# Editing a nanobody against a RelE/ParE family toxin

Target, a bacterial type II toxin-antitoxin system toxin of the RelE/ParE family: MKRVRFYPDAELELTDALQWYAHKKEGLDAEFMHCIDEALSRIVQNPFLFPLSLKKTRKTLVRKFPYIIYYAVGAEEIMIVAVFHTKRDPKHWQRRE

Starting binder, a 126-residue nanobody: QVQLVESGGGLVQPGGSLRLSCAASGSIDNVVRMGWYRQAPGKQRELVAHIYHFGYTIYADSVKGRFTISRDNAKNTVYLQMNSLKPEDTAVYYCNERRYTSGDDDNGSPGGVDSWGQGTQVTVSS

Computed backbone of the complex, before any changes:
């Protein structure tokens, strides 16, 4: 099984989204995180399931919420590159090393 | 298999405090979250708190402001600080860890695999 790693910026994006949903409505952060966990579990179980994007990354939608997870599949690990709102320009993560 | 060992339970008076610890064996790789659940007699097991690998925490409404979950990655240990304890907090408290799984060592669950500790009794009474 490949290890899951987050880029630091992806961790910050996830935290920011969770805090925003927590402020919007009590319990909404928990529901968002559940949908994130579902998407991550599908990525781990079938890393090549979702289509390729730029820079050999892949993306999947988060159910119920307007977020996309961008990830890359390496030999021994899966890198979570970004957790972006669907209306956000993906060029903001494509500069990441 | 991951082993989870809880400690810190006991008998305490209302308004008192306890600190639970849960030491996990194994790597922190692919850990989704760790947390605490509780089960009172005659009730279903319920979430108390989660802490995710990136530090975000989620609490049940009934414990917000009174309980604090924290994690020491160097010791692979999660803690639950319980303050202002009430008789309704009386339960067996279970440590939980969820991991992502691969297909071959997956128990068939698409959401990951939960591991559970043996439980530690917390009793709040006069």
């Amino acid at each position: 099984m490949k290890r899951v790693r987050f880029y630091p910026d992806a961790e910050l994006e996830l935290t920011d989204a969770l805090q925003w949903y927590a402020h919007k409505k009590e319990g909404l952060d928990a529901e968002f995180m559940h949908c994130i966990d579902e998407a991550l579990s599908r990525i781990v179980q079938n890393p090549f399931l979702f289509p390729l994007s730029l820079k050999k990354t892949r993306k999947t939608l988060v159910r119920k919420f307007p977020y996309i997870i961008y990830y890359a599949v390496g030999a021994e690990e899966i890198m979570i590159v970004a957790v972006f709102h669907t209306k956000r320009d993906p060029k903001h993560w494509q500069r990441r090393e | 298999q991951v082993q989870l060992v809880e400690s810190g339970g006991g008998l305490v008076q209302p308004g008192g405090s306890l600190r639970l610890s849960c030491a996990a064996s194994g790597s922190i790789d692919n850990v989704v979250r760790m947390g605490w659940y509780r089960q009172a007699p005659g009730k279903q097991r319920e979430l108390v708190a989660h802490i995710y690998h990136f530090g975000y925490t989620i609490y049940a409404d009934s414990v917000k402001g009174r309980f604090t979950i924290s994690r020491d990655n160097a010791k692979n240990t999660v803690y639950l600080q319980m303050n202002s304890l009430k008789p309704e907090d009386t339960a067996v408290y279970y440590c939980n860890e969820r991991r992502y799984t691969s297909g071959d060592d997956d128990n068939g669950s698409p959401g990951g695999v939960d591991s559970w500790g043996q439980g530690t009794q917390v009793t709040v009474s006069s």

The site on the target spans helices bearing Glu11, Leu14, Leu18, Asp29, Met33, Asp37, Leu40 and Ser41, a strand bearing Val4 and Phe6, and loop residues Met1, Lys2 and Glu26. Every structure here is modelled, and every binding outcome is a prediction from those models, not a measurement.

Numbering is sequential along each chain, with no antibody scheme. Edits are always to the binder, and each design is compared with the working design, the best so far.

## Design 1

Q: In CDR2, Phe54 packs against target Glu11, Leu14, Leu18 and Met33, and Ile58 against target Ala30. Would a variant with p.Phe54Arg and p.Ile58Ser outbind the starting design?

A: Probably not; it is predicted to fall far short. No reliable pose emerges. Putting polar side chains against largely nonpolar surfaces is the likely problem, though the two effects cannot be separated.

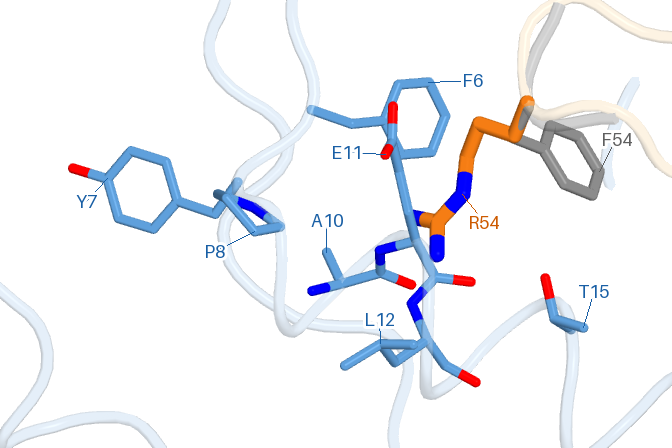
Close-up of p.Phe54Arg laid onto the earlier pose near target Phe6, Glu11 and Thr15, with the old side chain gray, the new one orange and target residues blue. Here and below, any dashes link polar atoms that lie close in one sampled model; some don't hold up in repeat predictions, and the text doesn't count them.

## Design 2

Q: His53 in CDR2 rests on target Phe6. How does p.His53Phe alter recognition?

A: Predicted recognition is about the same, so the edit is not kept. Phe53 also rests on Phe6, suggesting that either ring serves.

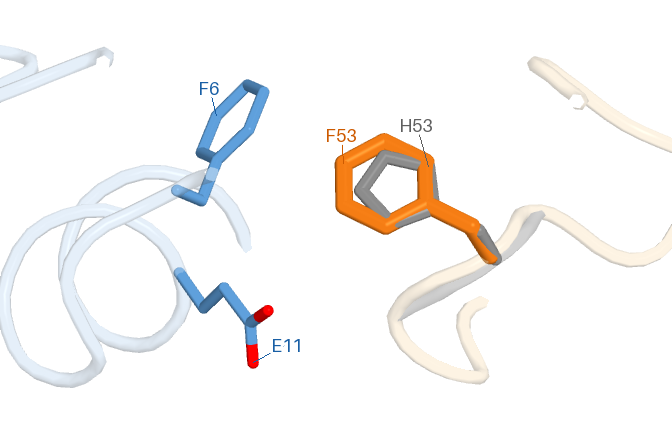
Close-up of p.His53Phe with target Phe6 and Glu11.

## Design 3

Q: Tyr52 in CDR2 packs against target Met33, and Ser102 in CDR3 grazes target Met1. What do p.Tyr52Ser and p.Ser102Asp do to binding?

A: They greatly impair predicted binding, and the model cannot place the binder confidently. Serine is probably too small to cover the methionine as a ring does, but the added charge at 102 may also matter.

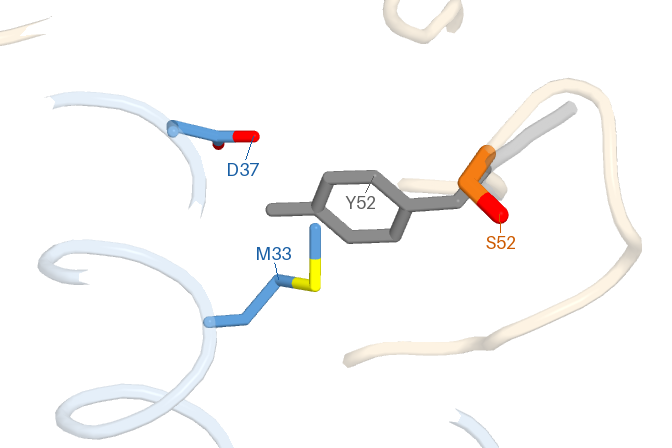
Close-up of p.Tyr52Ser laid onto the earlier pose, with target Met33 and Asp37.

## Design 4

Q: Arg33 in CDR1 makes only light contact with target Asp37. Is p.Arg33Glu worth making?

A: Probably not; binding is predicted to fall. The pose becomes uncertain. The edit replaces a positive charge near Asp37 with a negative one, plausibly turning attraction into repulsion.

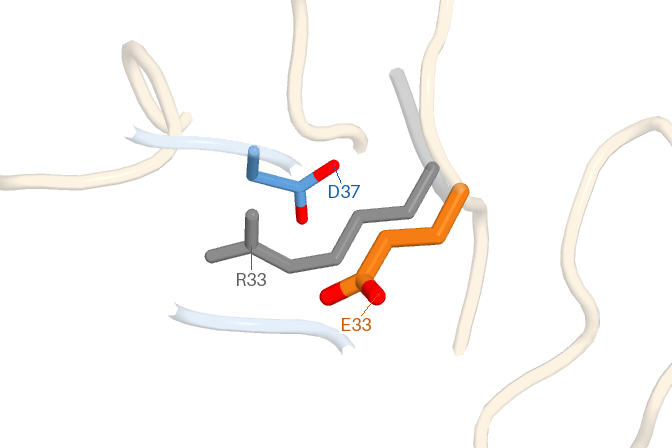
Close-up of p.Arg33Glu with target Asp37.

## Design 5

Q: In CDR3, Tyr100 lies against target Val4, Leu40, Ser41 and Val44, while Pro110 brushes Ser41. What affinity change is expected from p.Tyr100Ser with p.Pro110Ile?

A: A predicted decrease, with no dependable pose. Serine would leave a hydrophobic patch uncovered, and removing proline could loosen the loop. Either might be responsible.

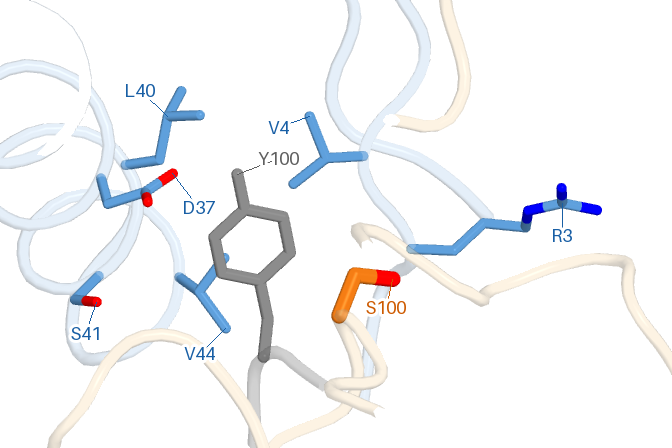
Close-up of p.Tyr100Ser with target Val4, Leu40, Ser41 and Val44.

## Design 6

Q: Is p.Tyr100Leu, replacing the ring that lies against target Val4, Leu40, Ser41 and Val44, tolerated without loss of affinity?

A: Yes, and predicted affinity even improves. Leu100 touches the same residues, and binder Ile58 gains contact with target Asp29. Leucine may simply fit this mostly aliphatic patch better than a bulky ring. This becomes the working design.

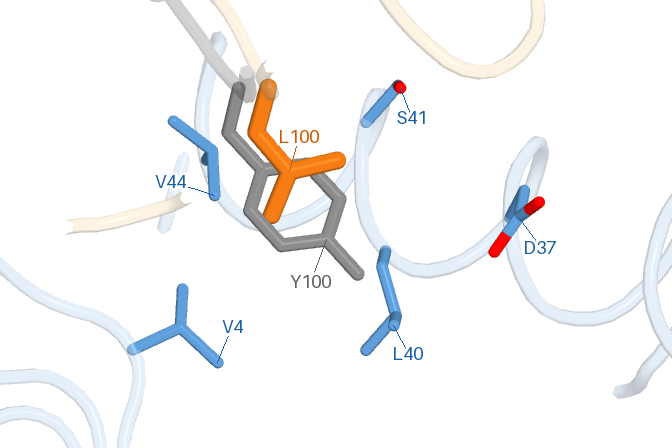
Close-up of p.Tyr100Leu with target Val4, Leu40, Ser41 and Val44.

## Design 7

Q: Val32 in CDR1 just reaches target Asp37. If the p.Val32Ile variant were built, would it beat the working design?

A: Probably not; they are predicted to be about even. Ile32 only skims target Phe6 and Leu40. Binder Arg98 gains a salt bridge to Asp37, but binder Asn30 leaves target Met1, and the Gly112 backbone loses its hydrogen bond to target Ser41. These changes may cancel, and Val32 stays.

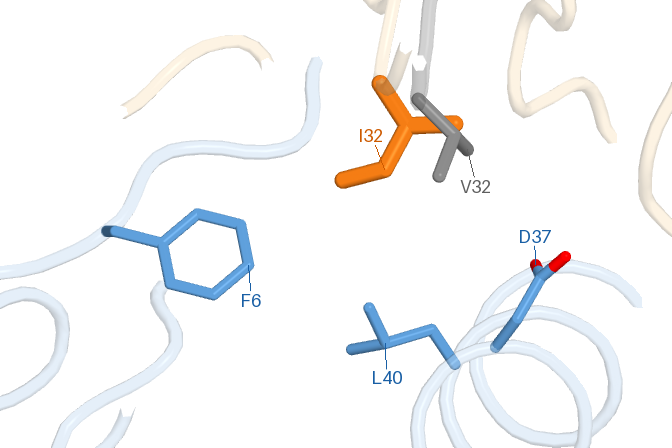
Close-up of p.Val32Ile with target Phe6, Asp37 and Leu40.

## Design 8

Q: Tyr52 covers target Met33, and the backbone of Gly111 in CDR3 hydrogen-bonds to target Ser41. How do p.Tyr52Ile and p.Gly111Asp alter recognition?

A: Predicted recognition worsens sharply, and no convincing pose is found. Isoleucine lacks the flat face of tyrosine, while aspartate could restrict the loop and bring negative charge near target Asp37. Neither edit is tested alone.

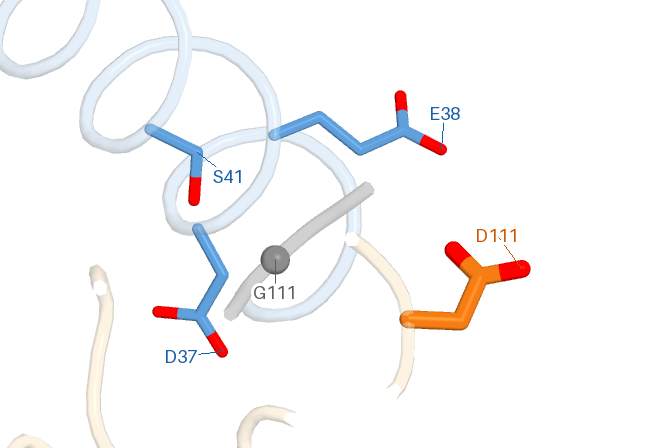
Close-up of p.Gly111Asp laid onto the earlier pose, with target Asp37, Glu38 and Ser41.

## Design 9

Q: His53 touches target Phe6, and Phe54 touches target Glu11, Leu14, Leu18 and Met33. Explain what p.His53Phe with p.Phe54Leu does to binding.

A: The pair severely impairs predicted binding and leaves the pose unresolved. Since p.His53Phe alone is neutral in design 2, suspicion falls on Leu54. Being hydrophobic is apparently not enough here; the ring's shape seems to count.

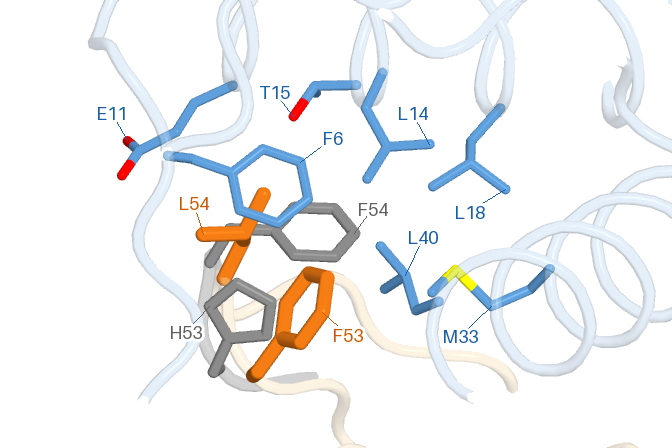
Close-up of p.Phe54Leu and p.His53Phe with target Phe6, Glu11, Leu14, Leu18 and Met33.

## Design 10

Q: Gly103 in CDR3 has a glancing contact with target Gln45. Is p.Gly103Arg worth it?

A: Not for binding; no real change is expected. Arg103 makes the same faint contact, probably because it sits at the rim of the site. The working design keeps glycine.

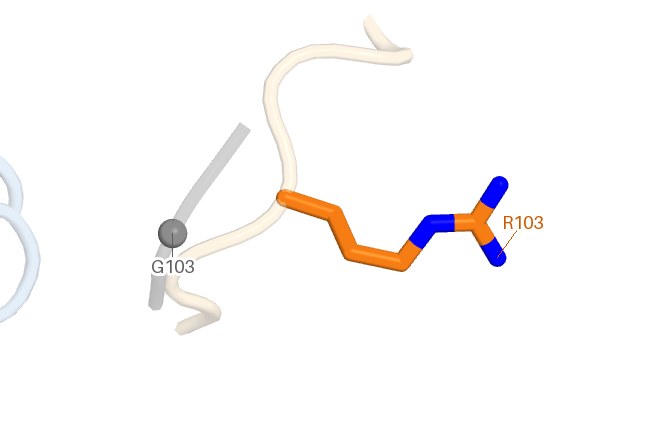
Close-up of p.Gly103Arg, with the old binder laid onto the new pose and no target residue near enough to draw.

## Design 11

Q: Tyr56 in CDR2 packs against target Leu18 and Asp29, hydrogen-bonding to Asp29 and to the Leu18 backbone. What is the expected affinity change for p.Tyr56Arg?

A: A large predicted decrease, with no trustworthy pose. Arginine could in principle pair with Asp29, but it probably cannot reproduce the combination of a rigid ring and a well-placed hydroxyl.

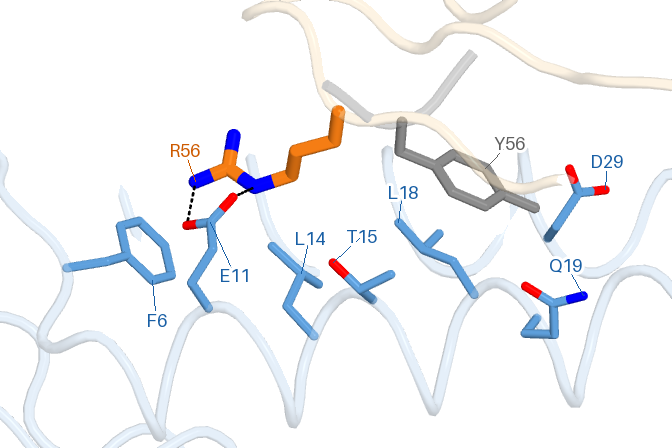
Close-up of p.Tyr56Arg with target Leu14, Leu18, Gln19 and Asp29.

## Design 12

Q: Phe54 sits among target Glu11, Leu14, Leu18 and Met33. Is p.Phe54Tyr tolerated?

A: No, predicted affinity drops steeply, and the binder's placement is uncertain. The only addition is a hydroxyl, which suggests a snug, greasy pocket where a polar tip is costly.

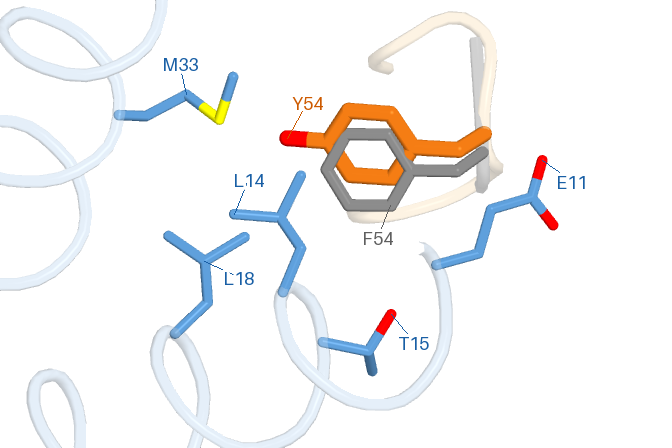
Close-up of p.Phe54Tyr with target Glu11, Leu14, Thr15, Leu18 and Met33.

## Design 13

Q: Phe54 occupies that same pocket, and the backbone of Gly112 in CDR3 hydrogen-bonds to target Ser41. Would p.Phe54Tyr with p.Gly112Leu beat the working design?

A: Probably not; it is predicted to fall short. Tyr54 keeps the phenylalanine's contacts, so the pocket can hold it. Leu112 packs against target Asp37 and Ser41 in place of the hydrogen bond, and binder Arg33 loses a salt bridge to Asp37. The loss is milder than in design 12, so Leu112 may partly compensate.

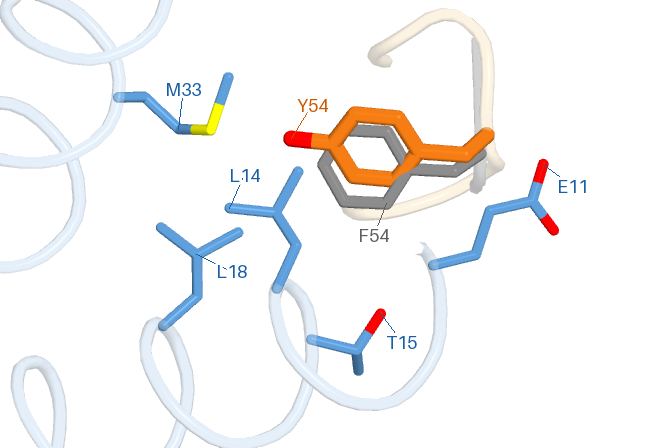
Close-up of p.Phe54Tyr with target Glu11, Leu14, Thr15, Leu18 and Met33.

## Design 14

Q: His53 rests on target Phe6, while Asp106 in CDR3 has no lasting target contact. How do p.His53Phe and p.Asp106Gly alter recognition?

A: Predicted recognition improves, and both edits enter the working design. Phe53 stays on Phe6, Gly106 makes no steady contact, and binder Arg98 gains packing and a salt bridge with target Asp37. The neutral design 2 hints that Gly106 matters, perhaps by freeing the loop or removing a negative charge, but it is never tested alone.

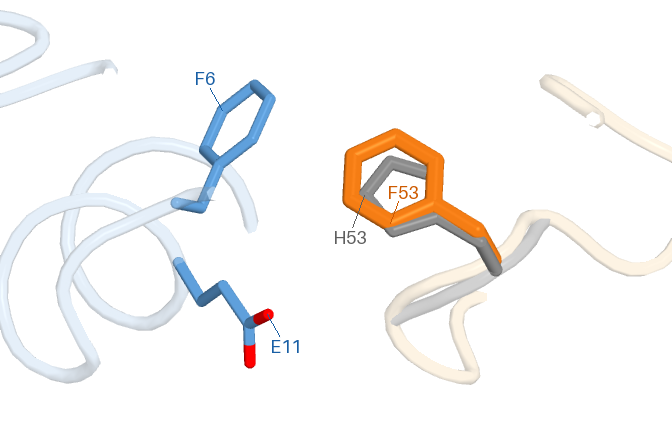
Close-up of p.His53Phe with target Phe6 and Glu11.

## Design 15

Q: Leu100 contacts target Val4, Leu40, Ser41 and Val44. What does p.Leu100Ile do to binding?

A: It impairs predicted binding. Ile100 keeps the hydrophobic contacts but misses Ser41. Binder Pro110 gains contact with target Glu38, while binder Arg98 and Asp61 stop packing against target Asp37 and Glu26, respectively. Branching nearer the backbone may fit the patch less well, so leucine stays.

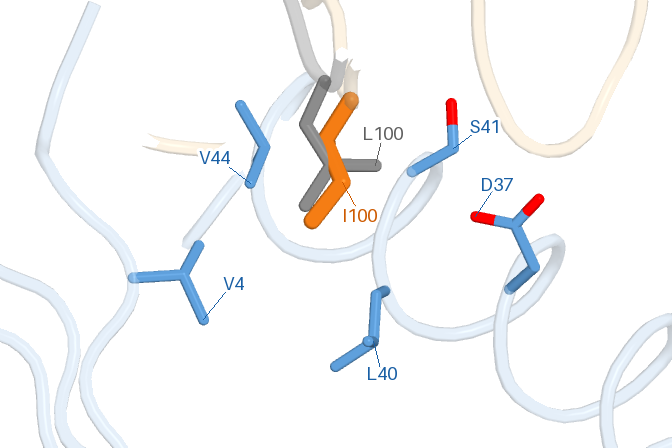
Close-up of p.Leu100Ile with target Val4, Leu40, Ser41 and Val44.

## Design 16

Q: Val32 only grazes target Asp37. Is p.Val32Phe worth making?

A: Probably, yes; a large gain in binding is predicted. Phe32 packs against target Met33, Asp37 and Leu40, apparently filling space that valine and isoleucine leave open. Binder Phe53 and Ile58 now reach target Glu11 and Met33, respectively, and Arg98 hydrogen-bonds to target Ser41. The gain comes despite binder Asp29 leaving target Arg3, and binder Asn30 losing its hydrogen bonds to the target backbone at Lys2 and Val4. The edit joins the working design.

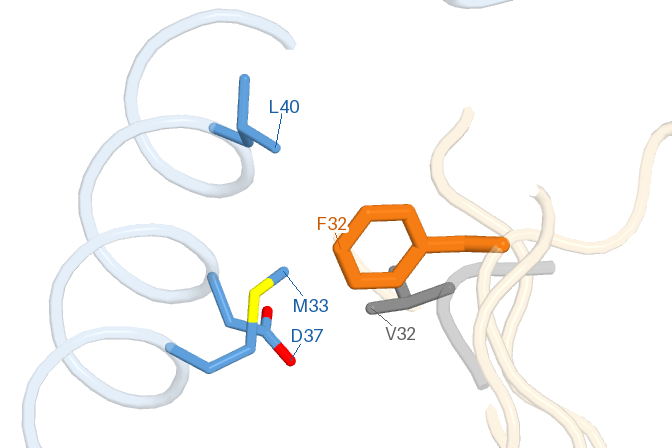
Close-up of p.Val32Phe with target Met33, Asp37 and Leu40.

## Design 17

Q: Thr101 in CDR3 packs against target Met1. What affinity change is expected for p.Thr101Ser?

A: None to speak of is predicted. Ser101 only brushes target Met1 and Val44, which suggests the threonine's methyl group contributes little. The edit is not carried forward.

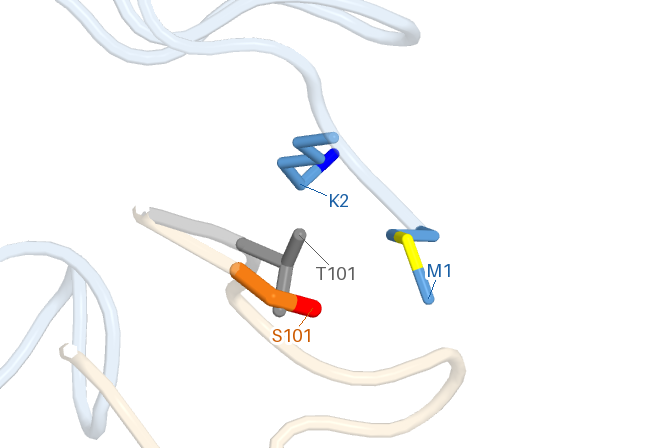
Close-up of p.Thr101Ser with target Met1 and Lys2.

## Design 18

Q: Arg99 in CDR3 has no consistent contact with the target. Is p.Arg99Leu tolerated?

A: Yes, with predicted affinity about unchanged. Leu99 does not engage the target either, which likely explains the result. The working design keeps arginine.

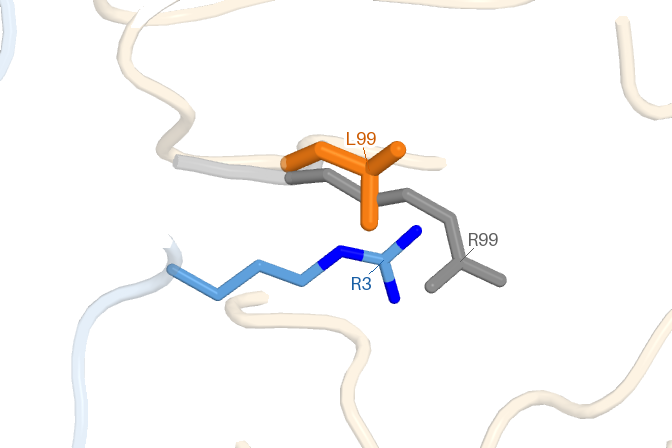
Close-up of p.Arg99Leu with target Arg3.

## The best design

Design 16 is the best overall, carrying p.Val32Phe, p.His53Phe, p.Tyr100Leu and p.Asp106Gly. It is predicted to bind far better than the start, with a confidently modelled interface.

Final sequence: QVQLVESGGGLVQPGGSLRLSCAASGSIDNVFRMGWYRQAPGKQRELVAHIYFFGYTIYADSVKGRFTISRDNAKNTVYLQMNSLKPEDTAVYYCNERRLTSGDDGNGSPGGVDSWGQGTQVTVSS

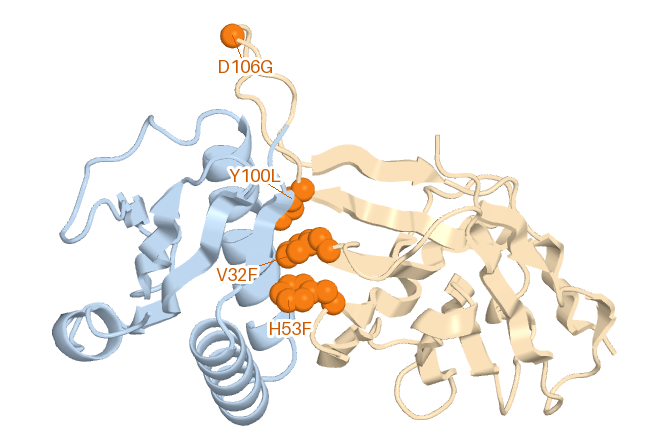
The whole final complex, with the target pale blue, the binder pale orange and side chains that differ from the start as orange spheres.

## What this target wants

The predictions favor an aromatic cluster on the target's helices: binder Phe32 against Met33, Asp37 and Leu40, Phe54 against Leu14, Leu18 and Met33, and Tyr56 packing and hydrogen-bonding at Leu18 and Asp29. Tyr52 on Met33 also looks worth keeping, though it is only replaced in paired edits. Position 53 accepts either ring tried against target Phe6. Over target Val4 and Leu40, position 100 does better with leucine than with tyrosine or isoleucine.

The final model adds salt bridges from binder Arg33 and Arg98 to target Asp37, from Lys64 to target Glu26, and from Asp104 to target Lys2. Positions 99, 101 and 103 accept the edits tried without predicted gain.

The predictions argue against a negative charge at 33, arginine at 56, and every replacement tried for Phe54, even ones as similar as tyrosine and leucine.